An exposed leucine near the end of a surface helix is the landmark of this site. It belongs to the DNA mismatch repair protein MutT from Bacillota, and the binder is a small helical protein of 87 residues. Every structure and every binding effect described here comes from computation; none has been measured in a laboratory.

The target sequence: MDYVTQLREKVGHDVLILNGSVAFILNEQKEVLLQQRPDKTWGLPGGLMELGESFEETLIREVKEETNLTVNAYDFVDILSGKDFFVRLDNGDQYYSVTALYAITEFEGELKSDSDESLKLEYFPLNQVPEKMNKRWRQFLNIFIGNSLKKN
The starting binder: SSDDEDEDGLILIQYVLKNDDVPPELLLDALKAAFELKNLDLIEQVFQKLFIEIDKFNPDQKDEAVTFFEQWEKMLKEEDEEEKKKR

Folding the sequences together gives this model.
Amino acid sequence: MDYVTQLREKVGHDVLILNGSVAFILNEQKEVLLQQRPDKTWGLPGGLMELGESFEETLIREVKEETNLTVNAYDFVDILSGKDFFVRLDNGDQYYSVTALYAITEFEGELKSDSDESLKLEYFPLNQVPEKMNKRWRQFLNIFIGNSLKKN
Amino acid sequence: SSDDEDEDGLILIQYVLKNDDVPPELLLDALKAAFELKNLDLIEQVFQKLFIEIDKFNPDQKDEAVTFFEQWEKMLKEEDEEEKKKR
Repeated sequence: MDYVTQLREKVGHDVLILNGSVAFILNEQKEVLLQQRPDKTWGLPGGLMELGESFEETLIREVKEETNLTVNAYDFVDILSGKDFFVRLDNGDQYYSVTALYAITEFEGELKSDSDESLKLEYFPLNQVPEKMNKRWRQFLNIFIGNSLKKN
Repeated sequence: SSDDEDEDGLILIQYVLKNDDVPPELLLDALKAAFELKNLDLIEQVFQKLFIEIDKFNPDQKDEAVTFFEQWEKMLKEEDEEEKKKR
């Protein structure tokens, strides 16, 4: 039983602060890897921190679980938090996310979706992402592009 | 007139967004035009195109792109502060 599930058994739908990591993964054509969720929205691979994990350990674990890719190198980009990072799930669960954004610079393996039939993985050109994107996409993209330009 | 300059800027932006292998100079000109129009959606689209082509930029052109990006960050921060101040 994961940390968030155990916590929800104790606190119900109360608003929480939850930590997580997300991965900006580009192929050689500079297309971004996105995953489709059961609600048909698309977003970056990633997920919530388990007890005792660093943001980096969360990143590596979630990318492996969701995409089958092994992360060999990454750069920290930014931490995103505050009132704009509020999430309300369909079951009534509520939280503010504190999300670490990473650029994956080395990875290996073959893409393989983690689970059920509605979960898809695809690379998209940055100017042709799906219409139903996660609300945070513009912020992630803006921050990623800026850091990439500044690194030279 | 300013209307003629806006129309010329839009034509340049449309050309840059629709074509591949656009020279870095033209991408930077399109970015400048998008900023003069104060159109956040166009600025974002030109930046996405510029990022795809960034390996073609020389160091001076990359420095110019960073300067525009910092201007974009300032615009986004100012817009967010204006939203917070509305009644």

The landmark is Leu149 of the target. In the starting model, three binder residues gather on it: Ile54 from helix 3, and Val66 and Phe69 from helix 4. Around it, the target helix offers a mixed surface. Phe144, Ile145 and Leu141 are greasy, Asn142 and Ser148 are polar, and Gly146 has no side chain at all. At one end sits Arg138, a positive charge that Asp41 and Glu44 of the binder both answer with salt bridges. At the other, Lys30 of the target pairs with Asp55 of the binder. Phe51 of the binder sits among Leu26, Leu126, Phe144 and Ser148.

We now change the binder a little at a time. Each variant is compared with the reference, meaning the best design so far. A variant that improves on it becomes the new reference; otherwise its replacements are dropped.

Take Ala65Glu first. Ala65 lies on helix 4 of the binder, where its small side chain only grazes Leu149 of the target. Once the Ala65Glu variant is adopted, the binder is predicted to bind the target more loosely. The model gives no trustworthy position for Glu65, so its contacts cannot be read. A plausible reason is that a larger, charged side chain sits poorly beside a greasy leucine. The reference remains the starting design.

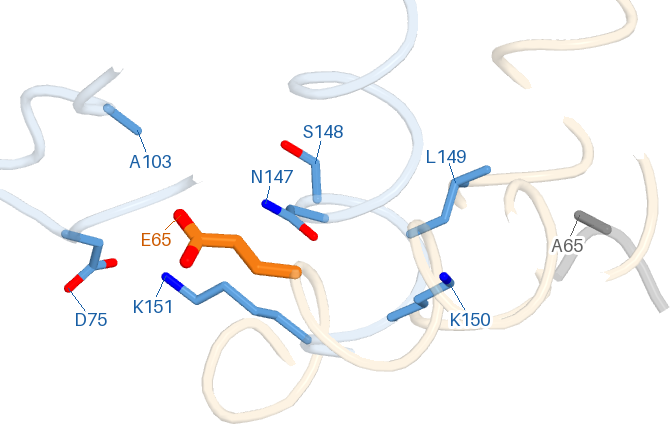
Ala65Glu laid onto the earlier design's pose, with Ser148, Leu149 and Lys150 among the target residues drawn; the old side chain is gray, the new one orange and the target's residues blue. Throughout, dashed lines are the polar contacts of just the one model drawn; the text counts only contacts that most of the models share.

Two replacements on helix 3 come together: Phe51Tyr and Ile54Leu. Phe51 lies against Leu26, Leu126, Phe144 and Ser148 of the target, and Ile54 against Leu149. Once this pair is introduced, the interaction between binder and target is expected to strengthen. Tyr51 keeps all four of its predecessor's neighbors, while Leu54 holds Leu149 and also reaches Ser148. Tyrosine retains the aromatic ring and leucine retains the greasy character, which probably helps preserve the packing, but the gain cannot be assigned to either one. Both replacements enter the reference.

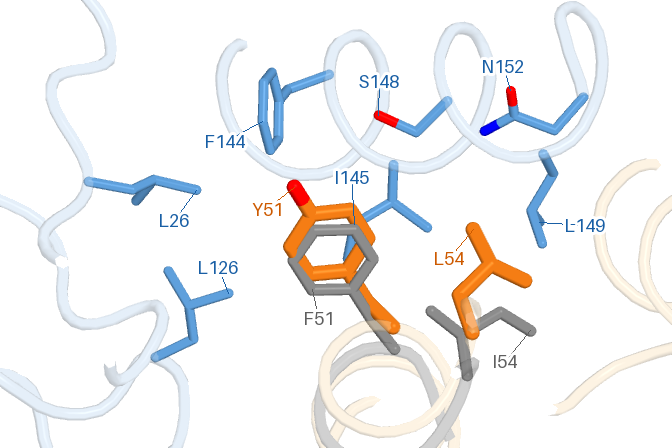
Phe51Tyr and Ile54Leu, with Leu26, Leu126, Phe144, Ser148 and Leu149 among the target residues drawn.

The Pro59Asp variant changes a residue of helix 4 that has no steady contact with the target. The Pro59Asp form of the binder is predicted to grip the target less tightly. Asp59 finds no steady contact either. What disappears lies elsewhere: the hydrogen bond from the backbone of the binder's Ile52 to Lys30 of the target. Proline is unusually rigid, so replacing it may shift the binder slightly, but the contacts do not prove this. The reference keeps Pro59.

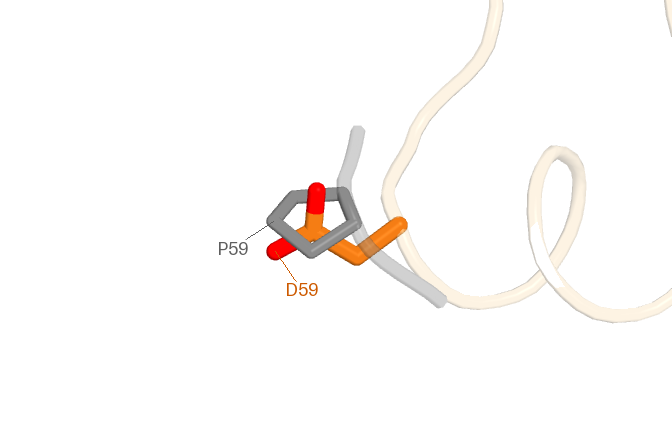
Pro59Asp, with no target residue close enough to be drawn.

Phe69His works at the center of helix 4. Phe69 packs against Asn142, Ile145, Gly146 and Leu149 of the target. Note re Phe69His: it is computed to improve affinity for the target. His69 gives up Ile145 but stays against the other three, and it gains hydrogen bonds to Asn142 and to the backbone of Asn142 and Gly146. Nearby, Ala65 now packs on Leu149 and Trp72 on Leu141. The likely reason is polarity: histidine can bond with the polar groups here, and phenylalanine's side chain cannot. His69 joins the reference.

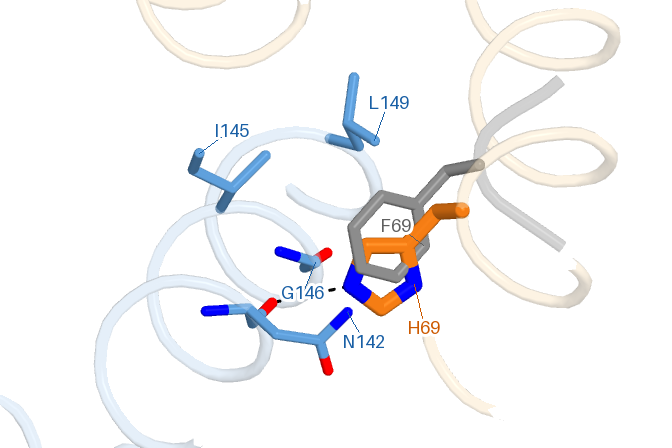
Phe69His, with Asn142, Ile145, Gly146 and Leu149 of the target drawn.

With Glu73Ile, a charged residue of helix 4 becomes a greasy one. Glu73 does no more than brush Asn142 of the target. What is modeled in this case is Glu73Ile, and it appears to impair binding to the target. Ile73 brushes Asn142 just as lightly, while two neighbors lose ground: Trp72 leaves Leu141, and Leu76 leaves Asn142. A greasy side chain probably gains little beside a polar asparagine. The reference keeps Glu73.

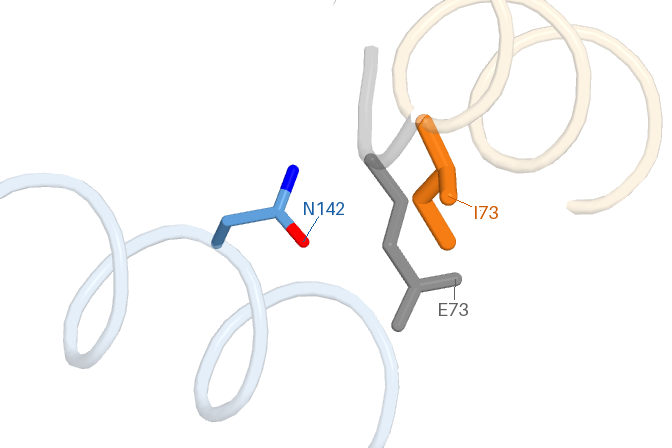
Glu73Ile, with Asn142 of the target drawn.

Position 69 returns with His69Thr. In the reference, His69 hydrogen-bonds to Asn142 and to the backbone of Asn142 and Gly146, and it packs on Asn142, Gly146 and Leu149. Once the His69Thr variant is adopted, the binder is predicted to bind the target far more tightly. Thr69 touches less: its own backbone hydrogen-bonds to Asn142, and its side chain rests on Gly146. Other binder residues make new contacts, Ile52 with Asn127, Lys62 with Leu149 and Leu76 with Gln139, although Trp72 loses Ile145 and Leu76 loses Asn142. The smaller side chain may let the surrounding residues settle better. Thr69 replaces His69 in the reference.

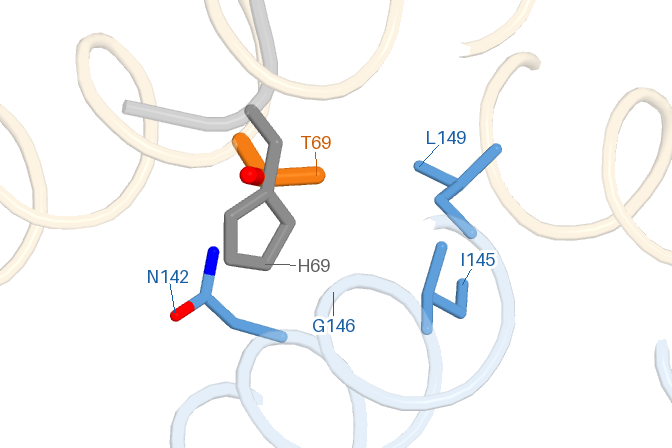
His69Thr, with Asn142, Ile145, Gly146 and Leu149 of the target drawn.

Glu79Tyr affects a helix 4 residue that has no steady contact with the target. Once Glu79Tyr is introduced, the interaction between this binder and the target is expected to weaken greatly. Tyr79 has no reliable position in the model, so the contacts offer no explanation for so large a drop. The reference keeps Glu79.

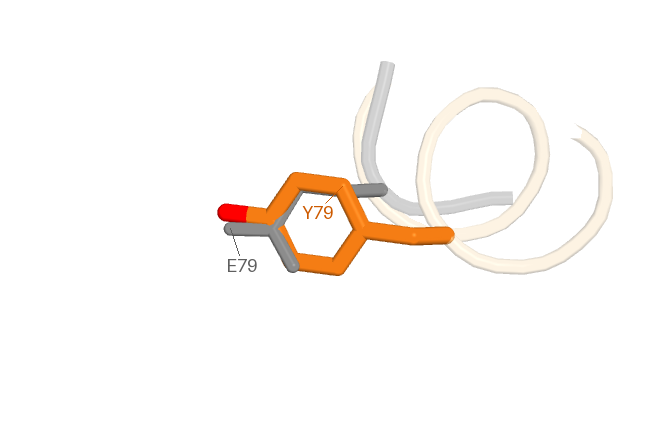
Glu79Tyr, with no target residue close enough to be drawn.

The same tyrosine appears again beside a second replacement, in the variant Lys62Arg with Glu79Tyr. Lys62 packs on Leu149 of the target; Glu79 touches nothing steadily. The doubly changed form of the binder is predicted to grip the target less tightly. Arg62 stays on Leu149 and adds a hydrogen bond to the backbone of Lys151, while Tyr79 still finds no partner. Ile52 loses Asn127, and Asp80 of the binder loses its salt bridge with Arg136 along with its uneasy closeness to Asp84, a like charge on the target. An aromatic side chain without a partner is a possible burden, but the pair cannot be untangled here. Neither replacement is kept.

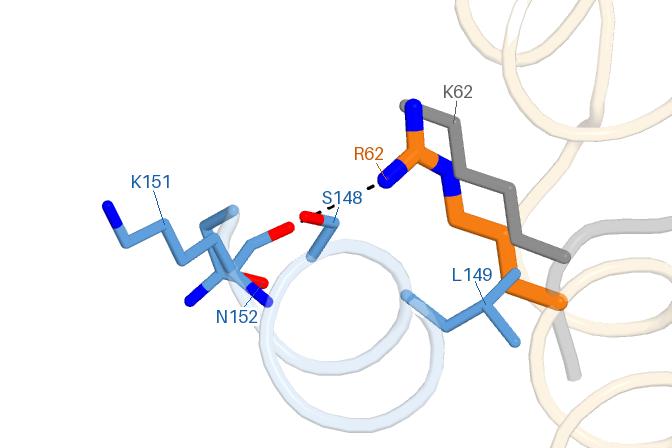
Lys62Arg, with Ser148, Leu149, Lys151 and Asn152 of the target drawn.

Asp80His tests that acidic residue directly. In the reference, Asp80 forms a salt bridge with Arg136 and a hydrogen bond with Gln139, yet it also sits close to the target's negatively charged Asp84. Note re Asp80His: it is predicted to leave affinity for the target about as it is. His80 packs on Asp84 and has none of the earlier polar contacts. Perhaps losing the attraction to Arg136 is offset by losing the repulsion from Asp84. The reference keeps Asp80.

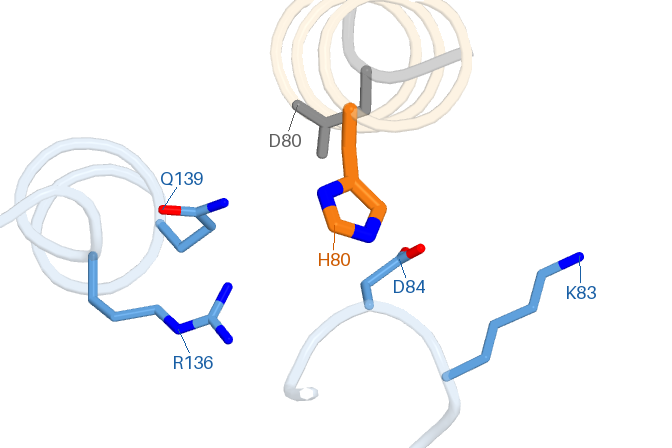
Asp80His, with Lys83, Asp84, Arg136 and Gln139 of the target drawn.

Asp8Glu and Lys62Arg form another pair. Asp8, on helix 1, has no steady contact with the target, and Lys62 packs on Leu149. What is modeled in this case is Asp8Glu with Lys62Arg, and it appears to leave binding to the target essentially unaffected. Glu8 still touches nothing steadily, and Arg62 packs on Leu149 as the lysine does. Both replacements preserve charge, which probably explains the small effect. The reference stays unchanged.

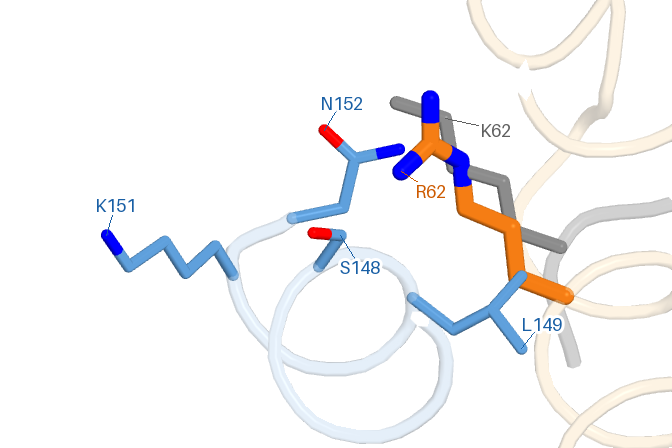
Lys62Arg, with Ser148, Leu149, Lys151 and Asn152 of the target drawn.

Asp55Tyr lies on helix 3. The starting model pairs Asp55 with Lys30 of the target, but in the present reference the two only just meet. Once the Asp55Tyr variant is adopted, the binder is predicted to bind the target far more loosely. Tyr55 cannot be placed reliably, so no new contacts can be described. The replacement does remove a negative charge near a lysine and add bulk, and either could hurt. The reference keeps Asp55.

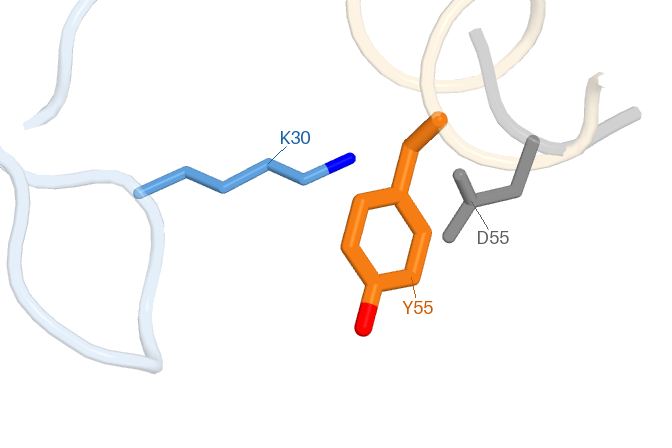
Asp55Tyr laid onto the earlier design's pose, with Lys30 of the target drawn.

Leu54His and Leu76Phe are made together. Leu54 packs on Ser148 and Leu149 of the target, and Leu76 on Arg138 and Gln139. Once the two are introduced, the interaction between this binder and the target is expected to weaken greatly. His54 keeps Leu149 but loses Ser148; Phe76 keeps both old neighbors and adds Asn142. Elsewhere, Ile52 leaves Asn127 and Lys62 leaves Leu149. Histidine is more polar than leucine and may suit Leu149 less well, yet the blame cannot be divided. Both leucines stay in the reference.

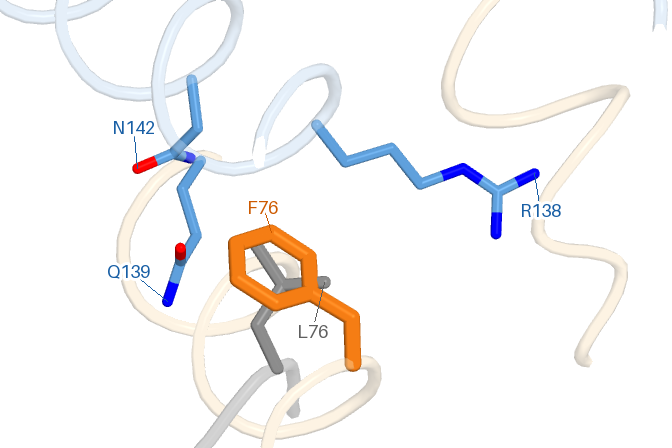
Leu76Phe, with Arg138, Gln139 and Asn142 of the target drawn.

Lys84Phe sits near the end of helix 4, where Lys84 of the binder forms a salt bridge with Asp84 of the target. The Lys84Phe form of the binder is predicted to grip the target far less tightly. Phe84 makes no steady contact. Trp72 gains Ile145, but Leu76 loses Gln139 and Asp80 loses its bridge to Arg136. The simplest inference is that an uncharged ring cannot replace lysine's attraction to an aspartate. The reference keeps Lys84.

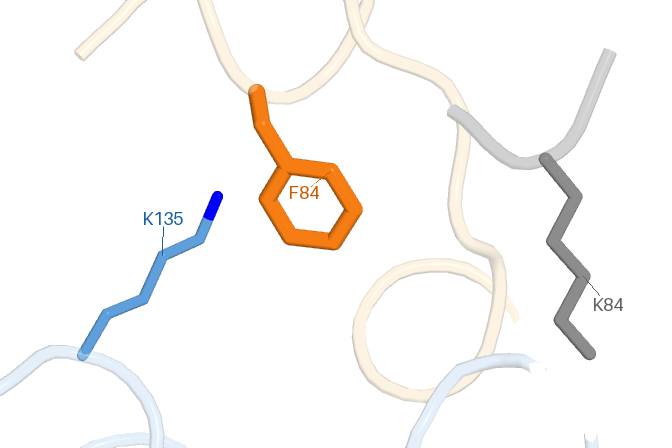
Lys84Phe, with the old binder laid onto the new pose and Lys135 of the target drawn.

Gln48Arg changes a helix 3 residue whose side chain hydrogen-bonds to the backbone of Leu126 and packs on Leu126, Asn127 and Leu141 of the target. Note re Gln48Arg: it is computed to weaken affinity for the target severely. Arg48 keeps every one of these contacts and adds Val129. The losses are remote: the backbone hydrogen bond from Ile52 to Lys30, and the salt bridge from Asp80 to Arg136. Arginine's extra length and charge may disturb the fit, but the local contacts do not explain the result. The reference keeps Gln48.

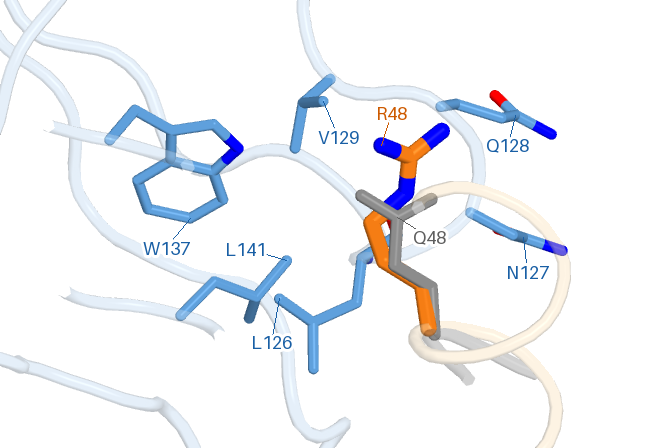
Gln48Arg, with Leu126, Asn127, Val129 and Leu141 among the target residues drawn.

Leu76Glu revisits helix 4, where Leu76 packs on Arg138 and Gln139 of the target. What is modeled in this case is Leu76Glu, and it appears to impair binding to the target severely. Glu76 turns to Asn142, packing on it and forming a hydrogen bond, and abandons both former neighbors. Ile52 loses its backbone hydrogen bond to Lys30, Leu54 loses Ser148 and Lys62 loses Leu149. One new polar contact probably does not repay the lost packing. The reference keeps Leu76.

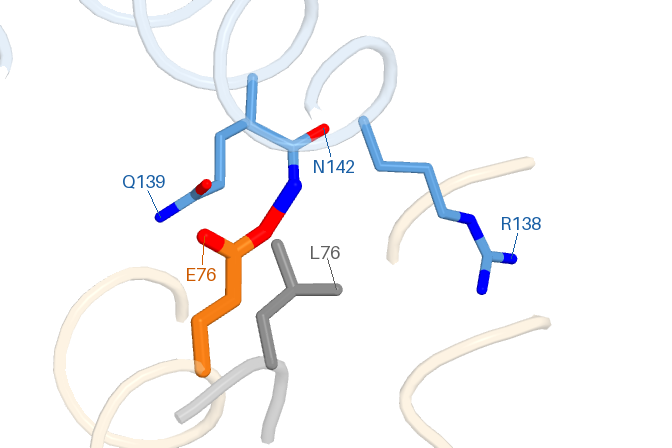
Leu76Glu, with Arg138, Gln139 and Asn142 of the target drawn.

Tyr51Ala and Ala65Gln are paired across the two helices. Tyr51 packs on Leu26, Leu126, Phe144, Ile145 and Ser148 of the target, and Ala65 on Leu149. Once this double variant is adopted, the binder is predicted to bind the target far more loosely. Neither new residue has a dependable position. Alanine is too small to fill the space of a tyrosine, a likely part of the trouble, though the share due to Gln65 is unknown. The reference keeps Tyr51 and Ala65.

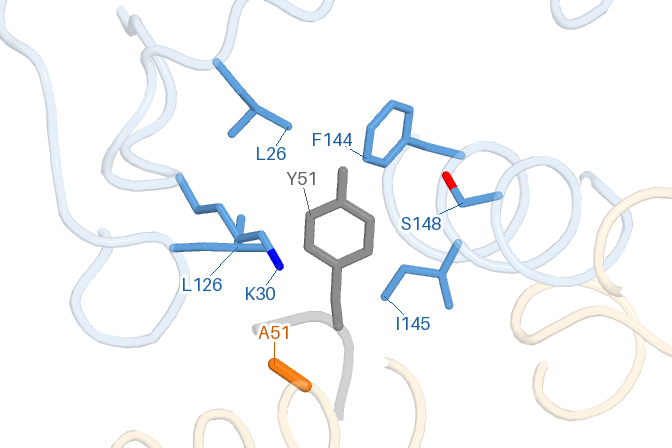
Tyr51Ala laid onto the earlier design's pose, with Leu26, Leu126, Phe144, Ile145 and Ser148 among the target residues drawn.

Glu44Gln removes a charge while barely altering size. Glu44 forms a salt bridge with Arg138, hydrogen-bonds to Trp137 and packs on Leu141 of the target. Once Glu44Gln is introduced, the interaction between this binder and the target is expected to weaken greatly. Gln44 still packs on Arg138 and Leu141, but the salt bridge and the bond to Trp137 are gone. Asp41 also loses its bridge to Arg138, Leu76 loses Gln139, and Asp80 loses Arg136. A neutral side chain cannot offer arginine the same attraction. The reference keeps Glu44.

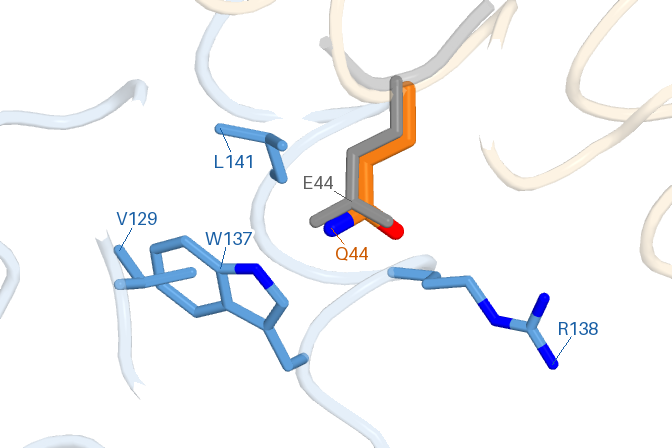
Glu44Gln, with Val129, Trp137, Arg138 and Leu141 of the target drawn.

The best design overall is therefore the starting binder with Phe51Tyr, Ile54Leu and, at position 69, threonine in place of the original phenylalanine. It is predicted to bind far more strongly than the starting design.

The final binder: SSDDEDEDGLILIQYVLKNDDVPPELLLDALKAAFELKNLDLIEQVFQKLYIELDKFNPDQKDEAVTFTEQWEKMLKEEDEEEKKKR

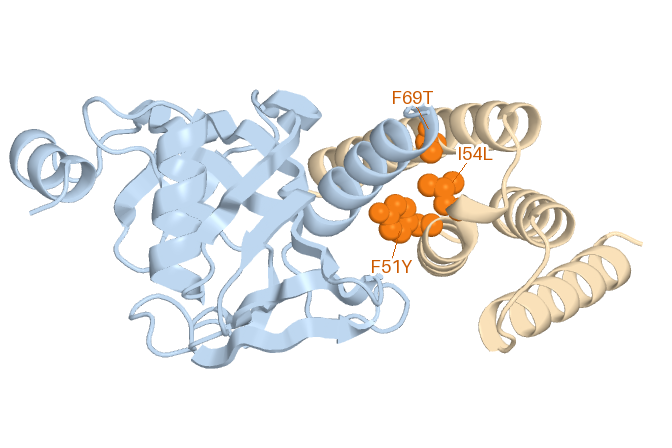
The whole final complex, with the target pale blue, the binder pale orange and the side chains that differ from the start shown as orange spheres.

What does this target want from a binder? On helix 3, the predictions favor an acid at position 44 to meet Arg138, an aromatic at 51 among Leu26, Leu126 and Phe144, and a greasy residue at 54 against Leu149. The evidence for 51 and 54 comes only from paired replacements, so it is softer. Gln48 and Asp55 are also best left alone. On helix 4, position 69 favors a small residue beside Gly146: threonine is predicted to surpass histidine, which surpasses phenylalanine. Position 76 favors leucine, and 84 a positive charge for Asp84 of the target. Position 65 appears to favor a small residue near Leu149, though the glutamine there is tested only in company. Lysine or arginine seems acceptable at 62, and position 80 tolerates either aspartate or histidine. What to avoid is neutralizing Glu44 or Lys84, placing a charge at 65 or 76, or putting tyrosine at 79, even though that position touches nothing. Counting contacts is not enough: Arg48 keeps all of its predecessor's and is still predicted to be much worse, while Thr69 makes fewer and is predicted to be much better.